Researcher: The target is a bacterial (R)-specific enoyl-CoA hydratase.

Target sequence: MKTTSINTPQSEIRLKVGDRASIKKTITKKDILLIAELIGDYNPVHMDDSFAARTRFKGRIAHGELITGLISALIGNVLPGPGTIYLSQNIRFLKPVRPDDTIASTVEVMNIIQEKRIVQLHATCHNQHDQIILEGEYTVLIEDTKDY

Starting binder: DKPKFEFHLELKKDSGQVYEMELIEYESGKVHGELVIIDKNGNVIDVIPLEIKGKVNEEVPEIVDKVLAIMERREKALQ

Backbone model:
């Protein structure tokens, strides 16, 4: 949908500092198999129970990319939403994610640089035991699509 | 029937109003979508069902656009 008002088309970023969104998903062995096939990461720590049992994790763990994918889904679908382009991400994995863990991922708008159309987000992920899994900072560009 | 995944959005505006969206897809394929509008005093002033025609994942961006449009109209009316 296009606007025709005289005071447009300057597309101001509609977000406010403090806006937040979350996604909650249970990570299954099926999800782990699917991402392994998609990206080609068959590291036995993700794929082989016998191998994973002998590691410090004592069992299989999900790919870190699966967890960051939840954040990507939030950023691309919800907040800031469609048209958002990643410029950078700086994240830390603090605990492993295991099959059948339920992960709640949250992003919050921390800063908006209107003239550059840049938004800075803080991301956290927690498991079903309220343990922090991931913490990160995202810098994204809000594409001015003119299309609604 | 267990949730397969959930999306939540919380927007707090200078008016003091809070707009809370919830979208859930269940393992059965059942879906739920709702926008709750809360005034500055914490009172729920509206509950708006959000239609999900198919799968939540595929429709989230469109539904968020509708939520933003509702919010913009409500905030403008408060000025």
């Amino acid at each position: 949908m296009k606007t025709t008002s005289i005071n447009t088309p300057q597309s101001e970023i509609r977000l406010k500092v403090g806006d937040r969104a979350s996604i909650k998903k249970t990570i299954t062995k099926k999800d782990i198999l699917l991402i392994a096939e998609l990206i080609g990461d068959y590291n036995p720590v993700h794929m082989d129970d016998s191998f994973a049992a002998r590691t410090r994790f004592k069992g299989r763990i999900a790919h870190g990319e699966l967890i960051t994918g939840l954040i990507s889904a939030l950023i691309g679908n919800v907040l800031p939403g469609p048209g958002t382009i990643y410029l950078s991400q700086n994240i830390r994995f603090l605990k492993p994610v295991r099959p059948d863990d339920t992960i709640a991922s949250t992003v919050e708008v921390m800063n908006i640089i209107q003239e550059k159309r840049i938004v800075q987000l803080h991301a956290t992920c927690h498991n079903q035991h309220d343990q922090i899994i991931l913490e990160g900072e995202y810098t994204v560009l809000i594409e001015d699509t003119k299309d609604y | 029937d267990k949730p397969k995944f959930e999306f939540h959005l919380e927007l707090k505006k200078d008016s003091g109003q809070v707009y809370e969206m919830e979208l859930i897809e269940y393992e059965s394929g059942k879906v739920h979508g709702e926008l709750v509008i809360i005034d500055k005093n914490g009172n729920v002033i509206d509950v708006i069902p959000l239609e999900i025609k198919g799968k939540v994942n595929e429709e989230v961006p469109e539904i968020v656009d509708k939520v933003l449009a509702i919010m913009e109209r409500r905030e403008k009316a408060l000025q």

Modeller: All the structures and changes in binding here are predictions, not measurements.

Researcher: What does Lys4 to Pro do in the binder's first strand?

Modeller: Predicted affinity is about the same, so the parent stays. Lys4 only grazes target Lys24, Lys25 and Thr26, and proline grazes just Lys24, suggesting there is little to lose.

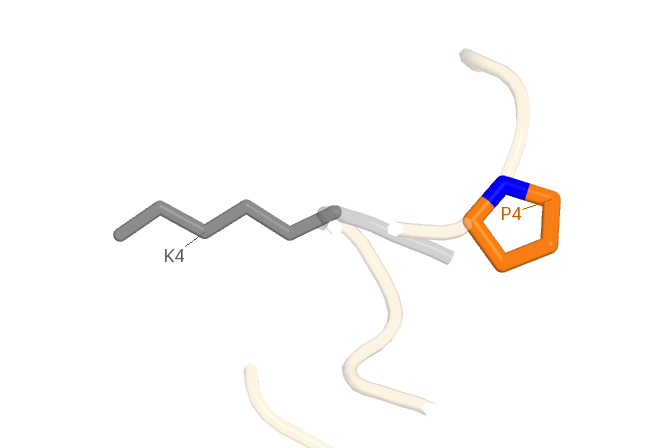
Lys4 to Pro, with the old side chain gray and the new orange; target residues, otherwise blue, are too distant to appear. Throughout, dashed lines are the polar contacts of just the one model drawn; only those that persist from model to model count as bonds in the text.

Researcher: And His8 to Leu, Leu9 to Tyr, Glu10 to Gln and Lys12 to Tyr, along that strand?

Modeller: The variant is predicted to bind more weakly and is dropped. In the parent, His8 and Glu10 form backbone hydrogen bonds with target Ser22 and Arg20, while Leu9 rests against target Val78. The variant has no reliable placement, and no single edit can be blamed.

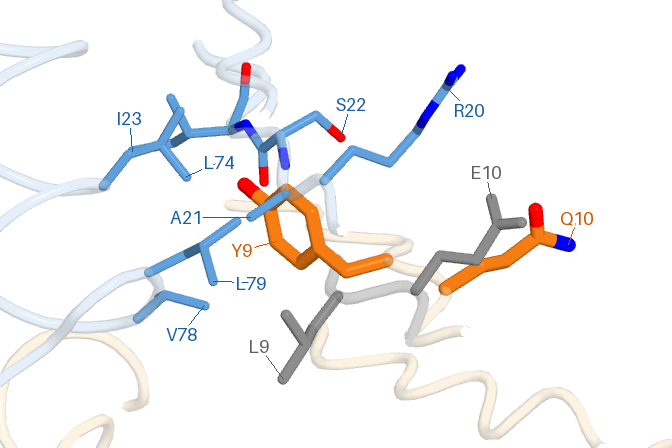
Leu9 to Tyr and Glu10 to Gln, overlaid on the parent's pose near target Arg20, Ser22 and Val78.

Researcher: What about Asn57 to Gly, in the binder's helix?

Modeller: Predicted binding hardly changes, and the edit is not kept. Both residues merely brush target Asn77.

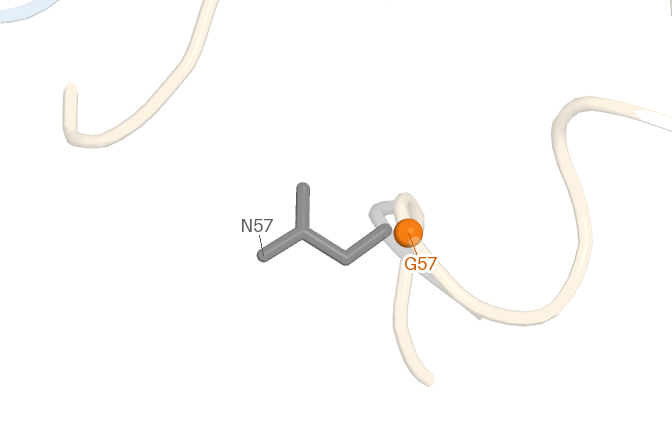
Asn57 to Gly, with no target residue near enough to draw.

Researcher: How does Leu9 to Trp fare alone?

Modeller: Predicted affinity decreases, so leucine stays. Its contact with target Val78 gives way to an uncertain binding arrangement. The large indole ring probably cannot fit this hydrophobic spot, which might also apply to the earlier tyrosine.

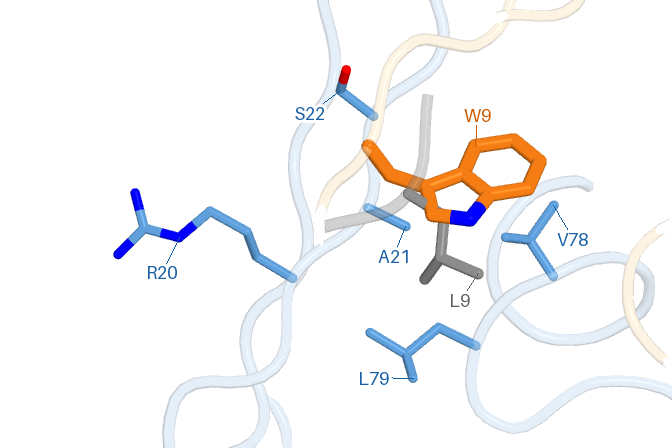
Leu9 to Trp, overlaid on the parent's pose beside target Ala21, Val78 and Leu79.

Researcher: And Glu10 to Gln by itself?

Modeller: Predicted affinity holds level, and the parent remains. Glutamine loses the packing against target Arg20 but preserves the backbone hydrogen bond, which needs no side-chain charge.

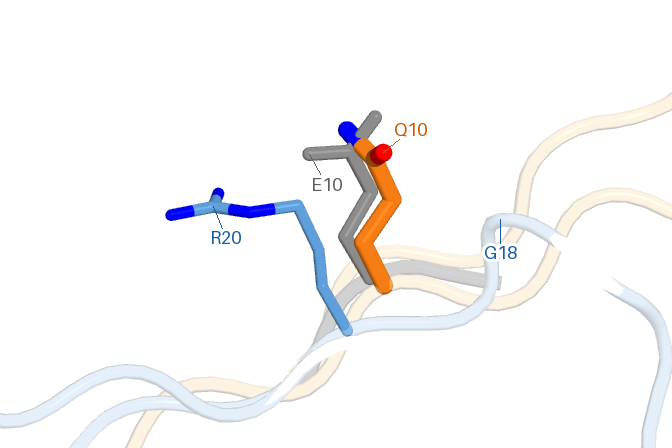
Glu10 to Gln, with target Gly18 and Arg20.

Researcher: What happens with Leu68 to Met in the helix?

Modeller: It is predicted to bind about as tightly and is set aside. Neither side chain makes a lasting target contact in this design.

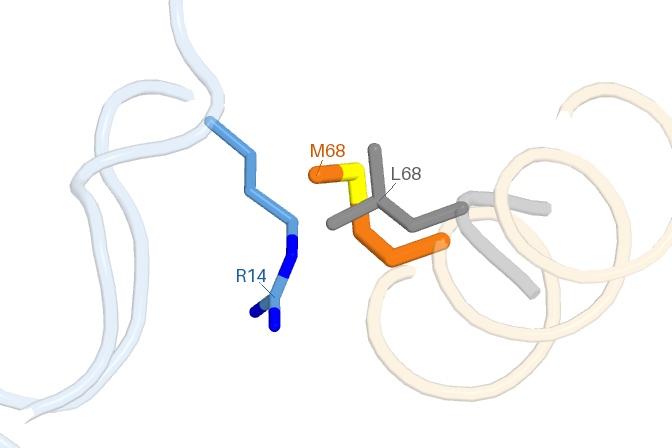
Leu68 to Met, near target Arg14.

Researcher: Suppose Leu9 to Gln, Leu11 to His, Pro61 to Val and Leu68 to Glu come together?

Modeller: Predicted affinity decreases, and none is kept. The parent sets Leu9 against target Val78, Leu11 against target Asp19, and Pro61 against target Asn77 and Pro82, whereas the variant cannot be placed with confidence. Making three leucines polar plausibly costs hydrophobic packing, though the effects cannot be separated.

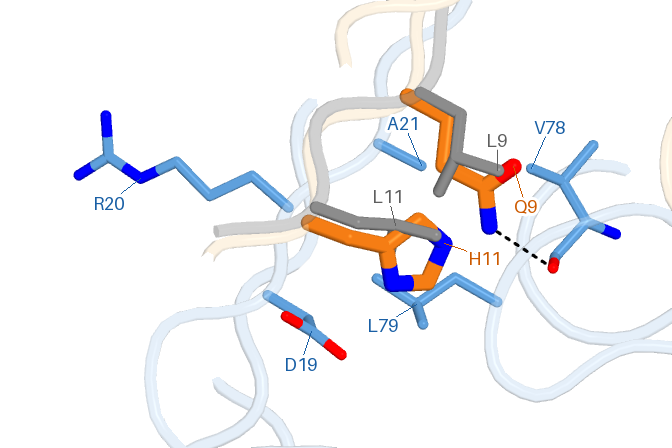
Leu9 to Gln and Leu11 to His, near target Asp19, Val78 and Leu79.

Researcher: What about Lys13 to Arg, further along the first strand?

Modeller: This is predicted to bind far more tightly and becomes the parent. Lysine only skims target Arg14, Lys16 and Asp19. Arginine hydrogen-bonds to that Arg14's backbone, lies against Lys16 and forms a salt bridge with Asp19. Its broad guanidinium group probably engages several partners at once. Salt bridges also appear from binder Glu10 to target Arg20 and from binder Asp65 to target Arg14.

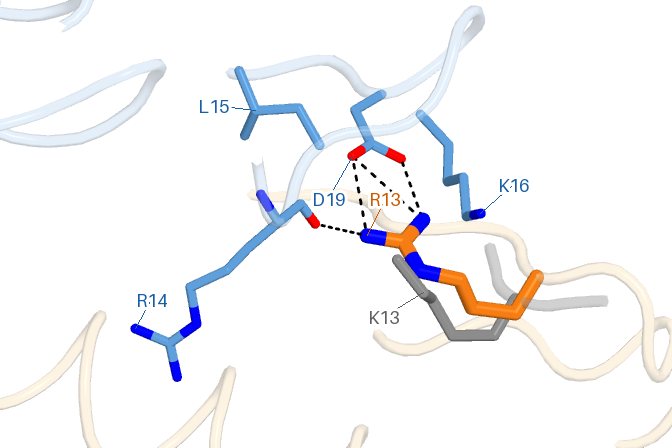
Lys13 to Arg, with target Arg14, Leu15, Lys16 and Asp19.

Researcher: How do Leu11 to Lys, Arg13 to Gln, Asp65 to Glu and Glu72 to Asp do together?

Modeller: Predicted affinity decreases, so the parent stands. Gln13 loses arginine's network, and Glu65 loses the salt bridge to target Arg14, although Asp72 retains its own. New bridges from binder Lys11 to target Asp19 and binder Asp14 to target Lys16 apparently cannot compensate.

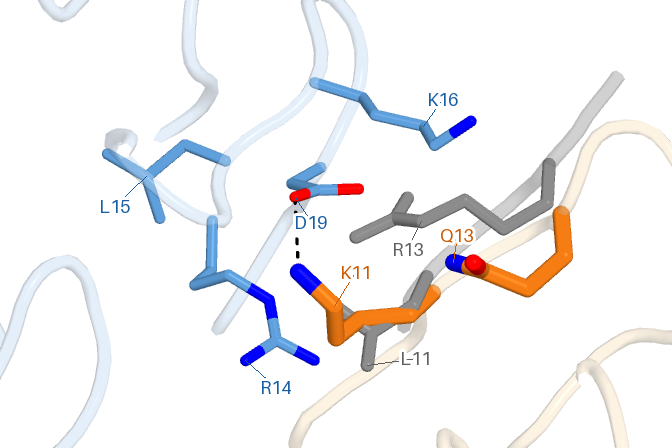
Leu11 to Lys and Arg13 to Gln, beside target Arg14, Lys16 and Asp19.

Researcher: And Phe5 to Val, His8 to Leu, Leu11 to Phe and Pro61 to Tyr?

Modeller: Predicted binding is much the same, and none carries forward. Position 5 shifts from target Lys25 to Ile23, Phe11 additionally reaches target Leu79, and positions 8 and 61 keep their partners. Binder Phe7 gains target Leu74, but binder Asp65 and Leu68 lose their contacts with target Arg14. Gains and losses may cancel.

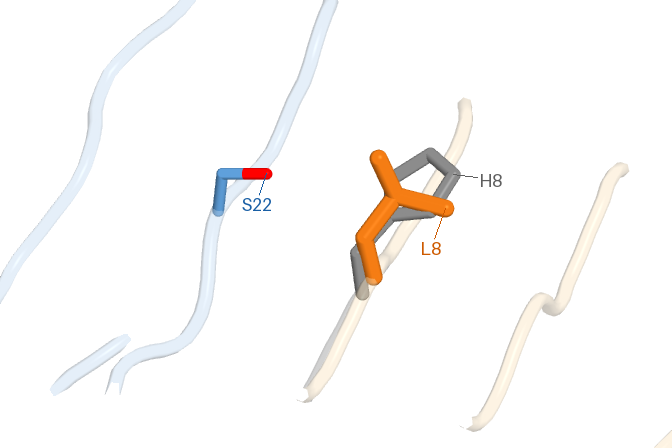
His8 to Leu, with target Ser22.

Researcher: What does Leu11 to Arg do alone?

Modeller: The design is predicted to bind more weakly, so leucine stays. Arginine still lies against target Asp19 and adds a salt bridge to it. Binder Asp65 and Leu68 lose target Arg14, but the previous step tolerates that. Position 11 may prefer a nonpolar side chain, given nearby target Val78 and Leu79.

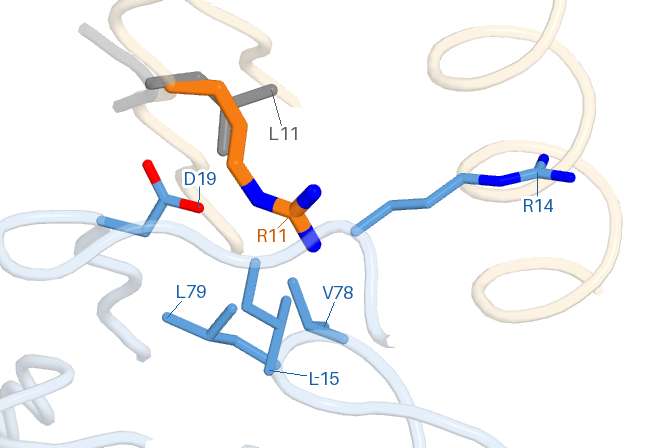
Leu11 to Arg, among target Arg14, Asp19, Val78 and Leu79.

Researcher: And Glu6 to Asp, in the same strand?

Modeller: There is no clear change in predicted affinity, and glutamate stays. The shorter side chain stops packing against target Lys24, and binder Glu10 loses its bridge to target Arg20. The surviving backbone bond to target Lys24 may matter more.

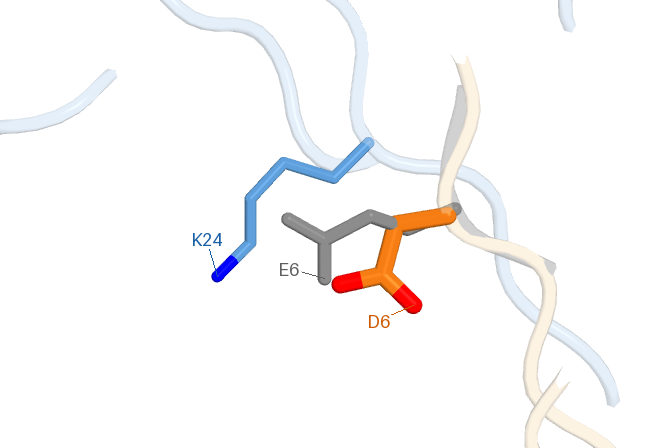
Glu6 to Asp, beside target Lys24.

Researcher: What about Lys4 to Thr?

Modeller: Predicted affinity is essentially unchanged, as is the parent. Either residue only brushes target Lys24 and Lys25, consistent with a peripheral position.

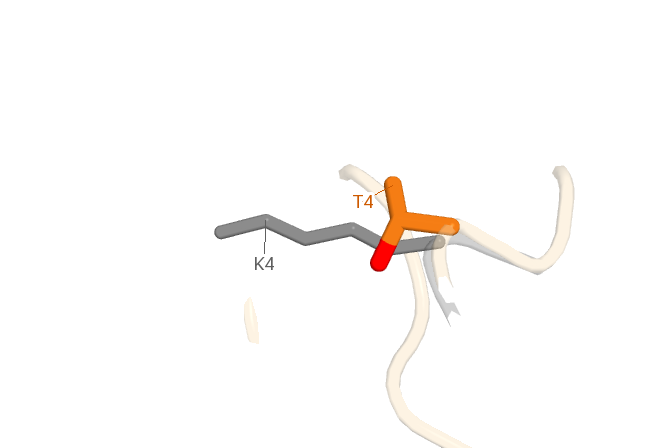
Lys4 to Thr, with no target residue within drawing range.

Researcher: How does its neighbour respond to Phe5 to Leu?

Modeller: Predicted affinity increases, making this the parent. Phenylalanine rests against target Lys25, while leucine also meets target Ile23. A flexible aliphatic chain may fit there better than a flat ring. Reaching Ile23 cannot be the whole explanation, since binder Phe5 does so in the first step without benefit.

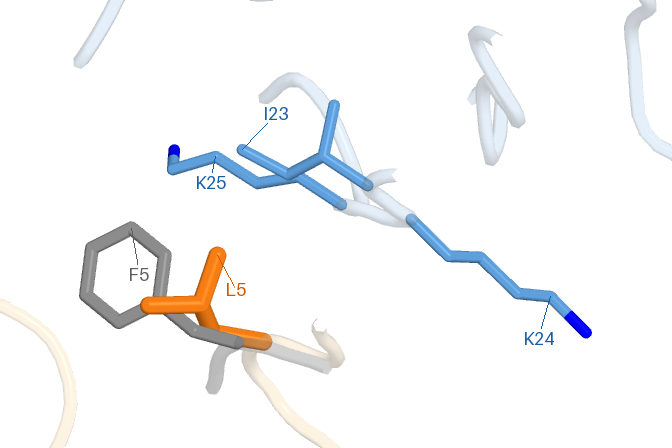
Phe5 to Leu, with target Ile23, Lys24 and Lys25.

Researcher: What of Phe7 to Ile and His8 to Ser in the strand, with Asn57 to Leu and Ala69 to Glu in the helix?

Modeller: The combination is predicted to bind more tightly, and all four carry forward. Ile7 keeps the contacts with target Ile23 and Val78, and Ser8 the backbone bond to target Ser22. Leu57 grazes target Ile23 as well as Asn77, and Glu69, like alanine, just skims target Arg14. Binder Val60 gains target Val78, hinting at snugger hydrophobic packing, but no single edit can take the credit.

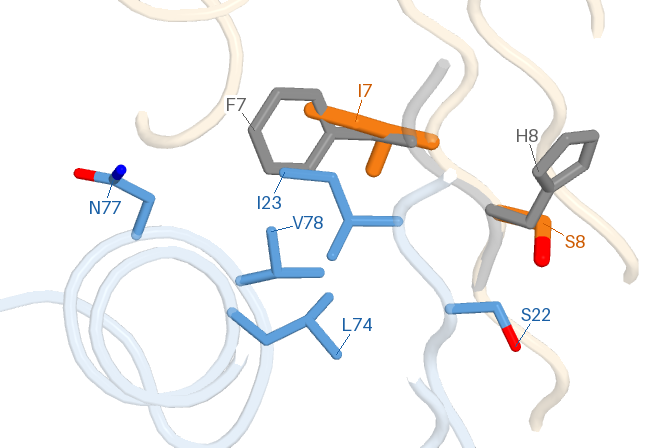
Phe7 to Ile and His8 to Ser, near target Ser22, Ile23 and Val78.

Researcher: And Glu6 to Ser, Ser8 to Leu, Arg13 to Leu and Val60 to Met?

Modeller: Predicted affinity decreases sharply, and the set is dropped. The backbone bonds at positions 6 and 8 survive, as does the packing at 60, but Leu13 cannot make arginine's hydrogen bond or salt bridge and only grazes target Lys16. That is a likely cause, though binder positions 6, 61 and 65 also lose side-chain contacts with target Lys24, Asn77 and Arg14, respectively.

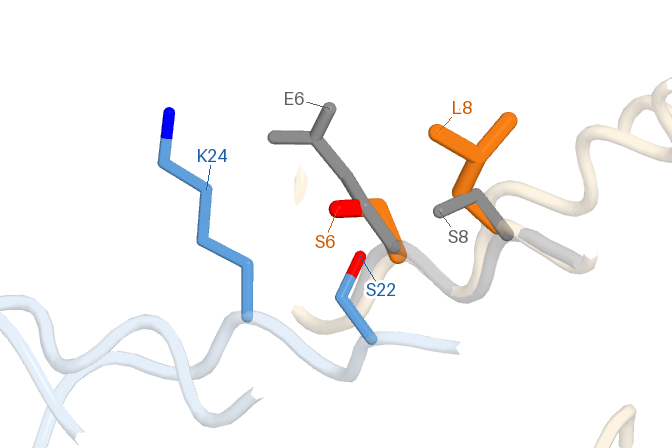
Glu6 to Ser and Ser8 to Leu, with target Ser22 and Lys24.

Researcher: What does Pro61 to Arg do in the helix?

Modeller: It is predicted to bind about equally well, so proline remains. Arginine keeps the packing against target Asn77 and Pro82 and adds a hydrogen bond to Asn77. Binder Ile7 and Val60 lose target Val78, perhaps offsetting that gain.

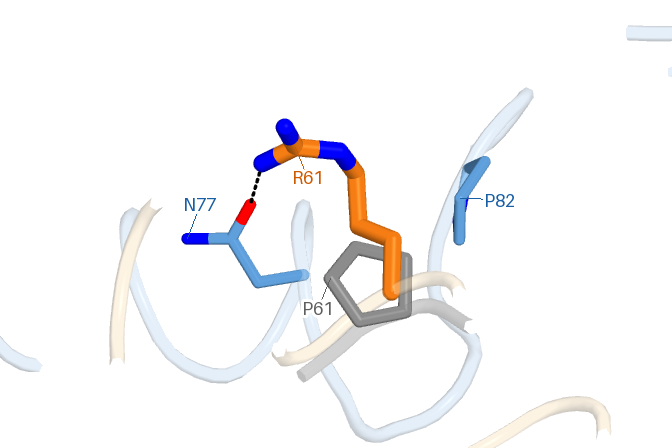
Pro61 to Arg, beside target Asn77 and Pro82.

Researcher: And Leu5 to Met?

Modeller: Predicted affinity stays level, and leucine is retained. Both lie against target Ile23 in this design, consistent with a site that suits flexible, nonpolar chains.

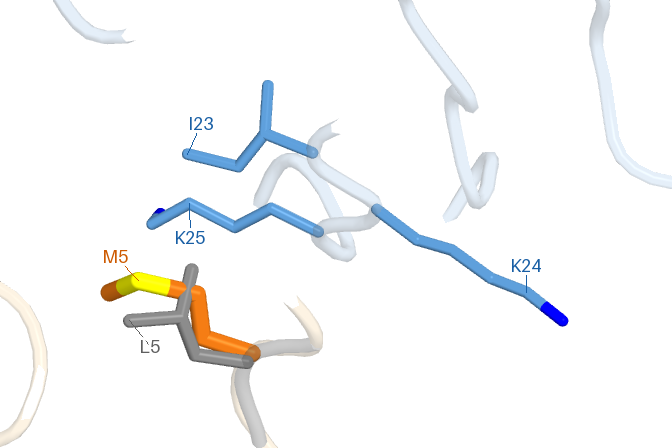
Leu5 to Met, with target Ile23, Lys24 and Lys25.

Researcher: Which design ranks best overall?

Modeller: The one combining Lys13 to Arg, Phe5 to Leu, Phe7 to Ile, His8 to Ser, Asn57 to Leu and Ala69 to Glu. It is predicted to bind far more tightly than the start, with a confidently modelled interface.

Its sequence: DKPKLEISLELKRDSGQVYEMELIEYESGKVHGELVIIDKNGNVIDVIPLEIKGKVLEEVPEIVDKVLEIMERREKALQ

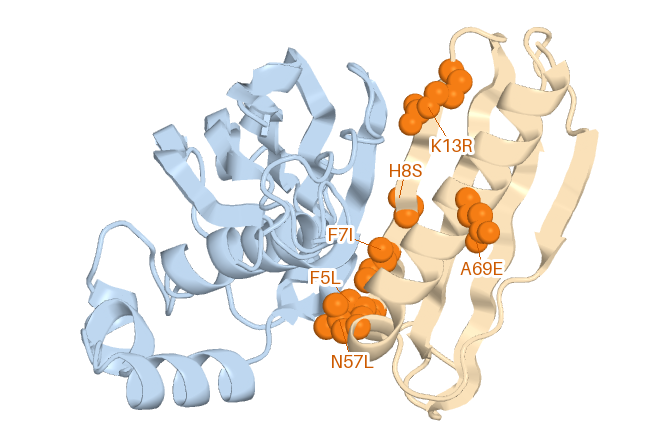
The whole final complex, with the target pale blue, the binder pale orange and side chains that differ from the start as orange spheres.

Researcher: So what does this target want from a binder?

Modeller: The predictions favor a strand whose positions 6, 8 and 10 pair with the backbone of target Lys24, Ser22 and Arg20, with some freedom of side chain. Alternating with these, they favor medium-sized hydrophobic residues: Leu or Met at 5, Ile at 7 and Leu at 9, covering target Ile23, Val78 and Leu79. Arginine at 13 is the clearest preference, engaging target Asp19, Lys16 and the backbone of Arg14.

From the binder's helix, Val60, Pro61 and Val64 cover target Asn77, Val78 and Pro82, while Asp65, Leu68 and Glu72 offer acidic partners and packing to target Arg14. The predictions argue against a bulky aromatic at binder position 9, a positive charge at 11, and giving up arginine at 13.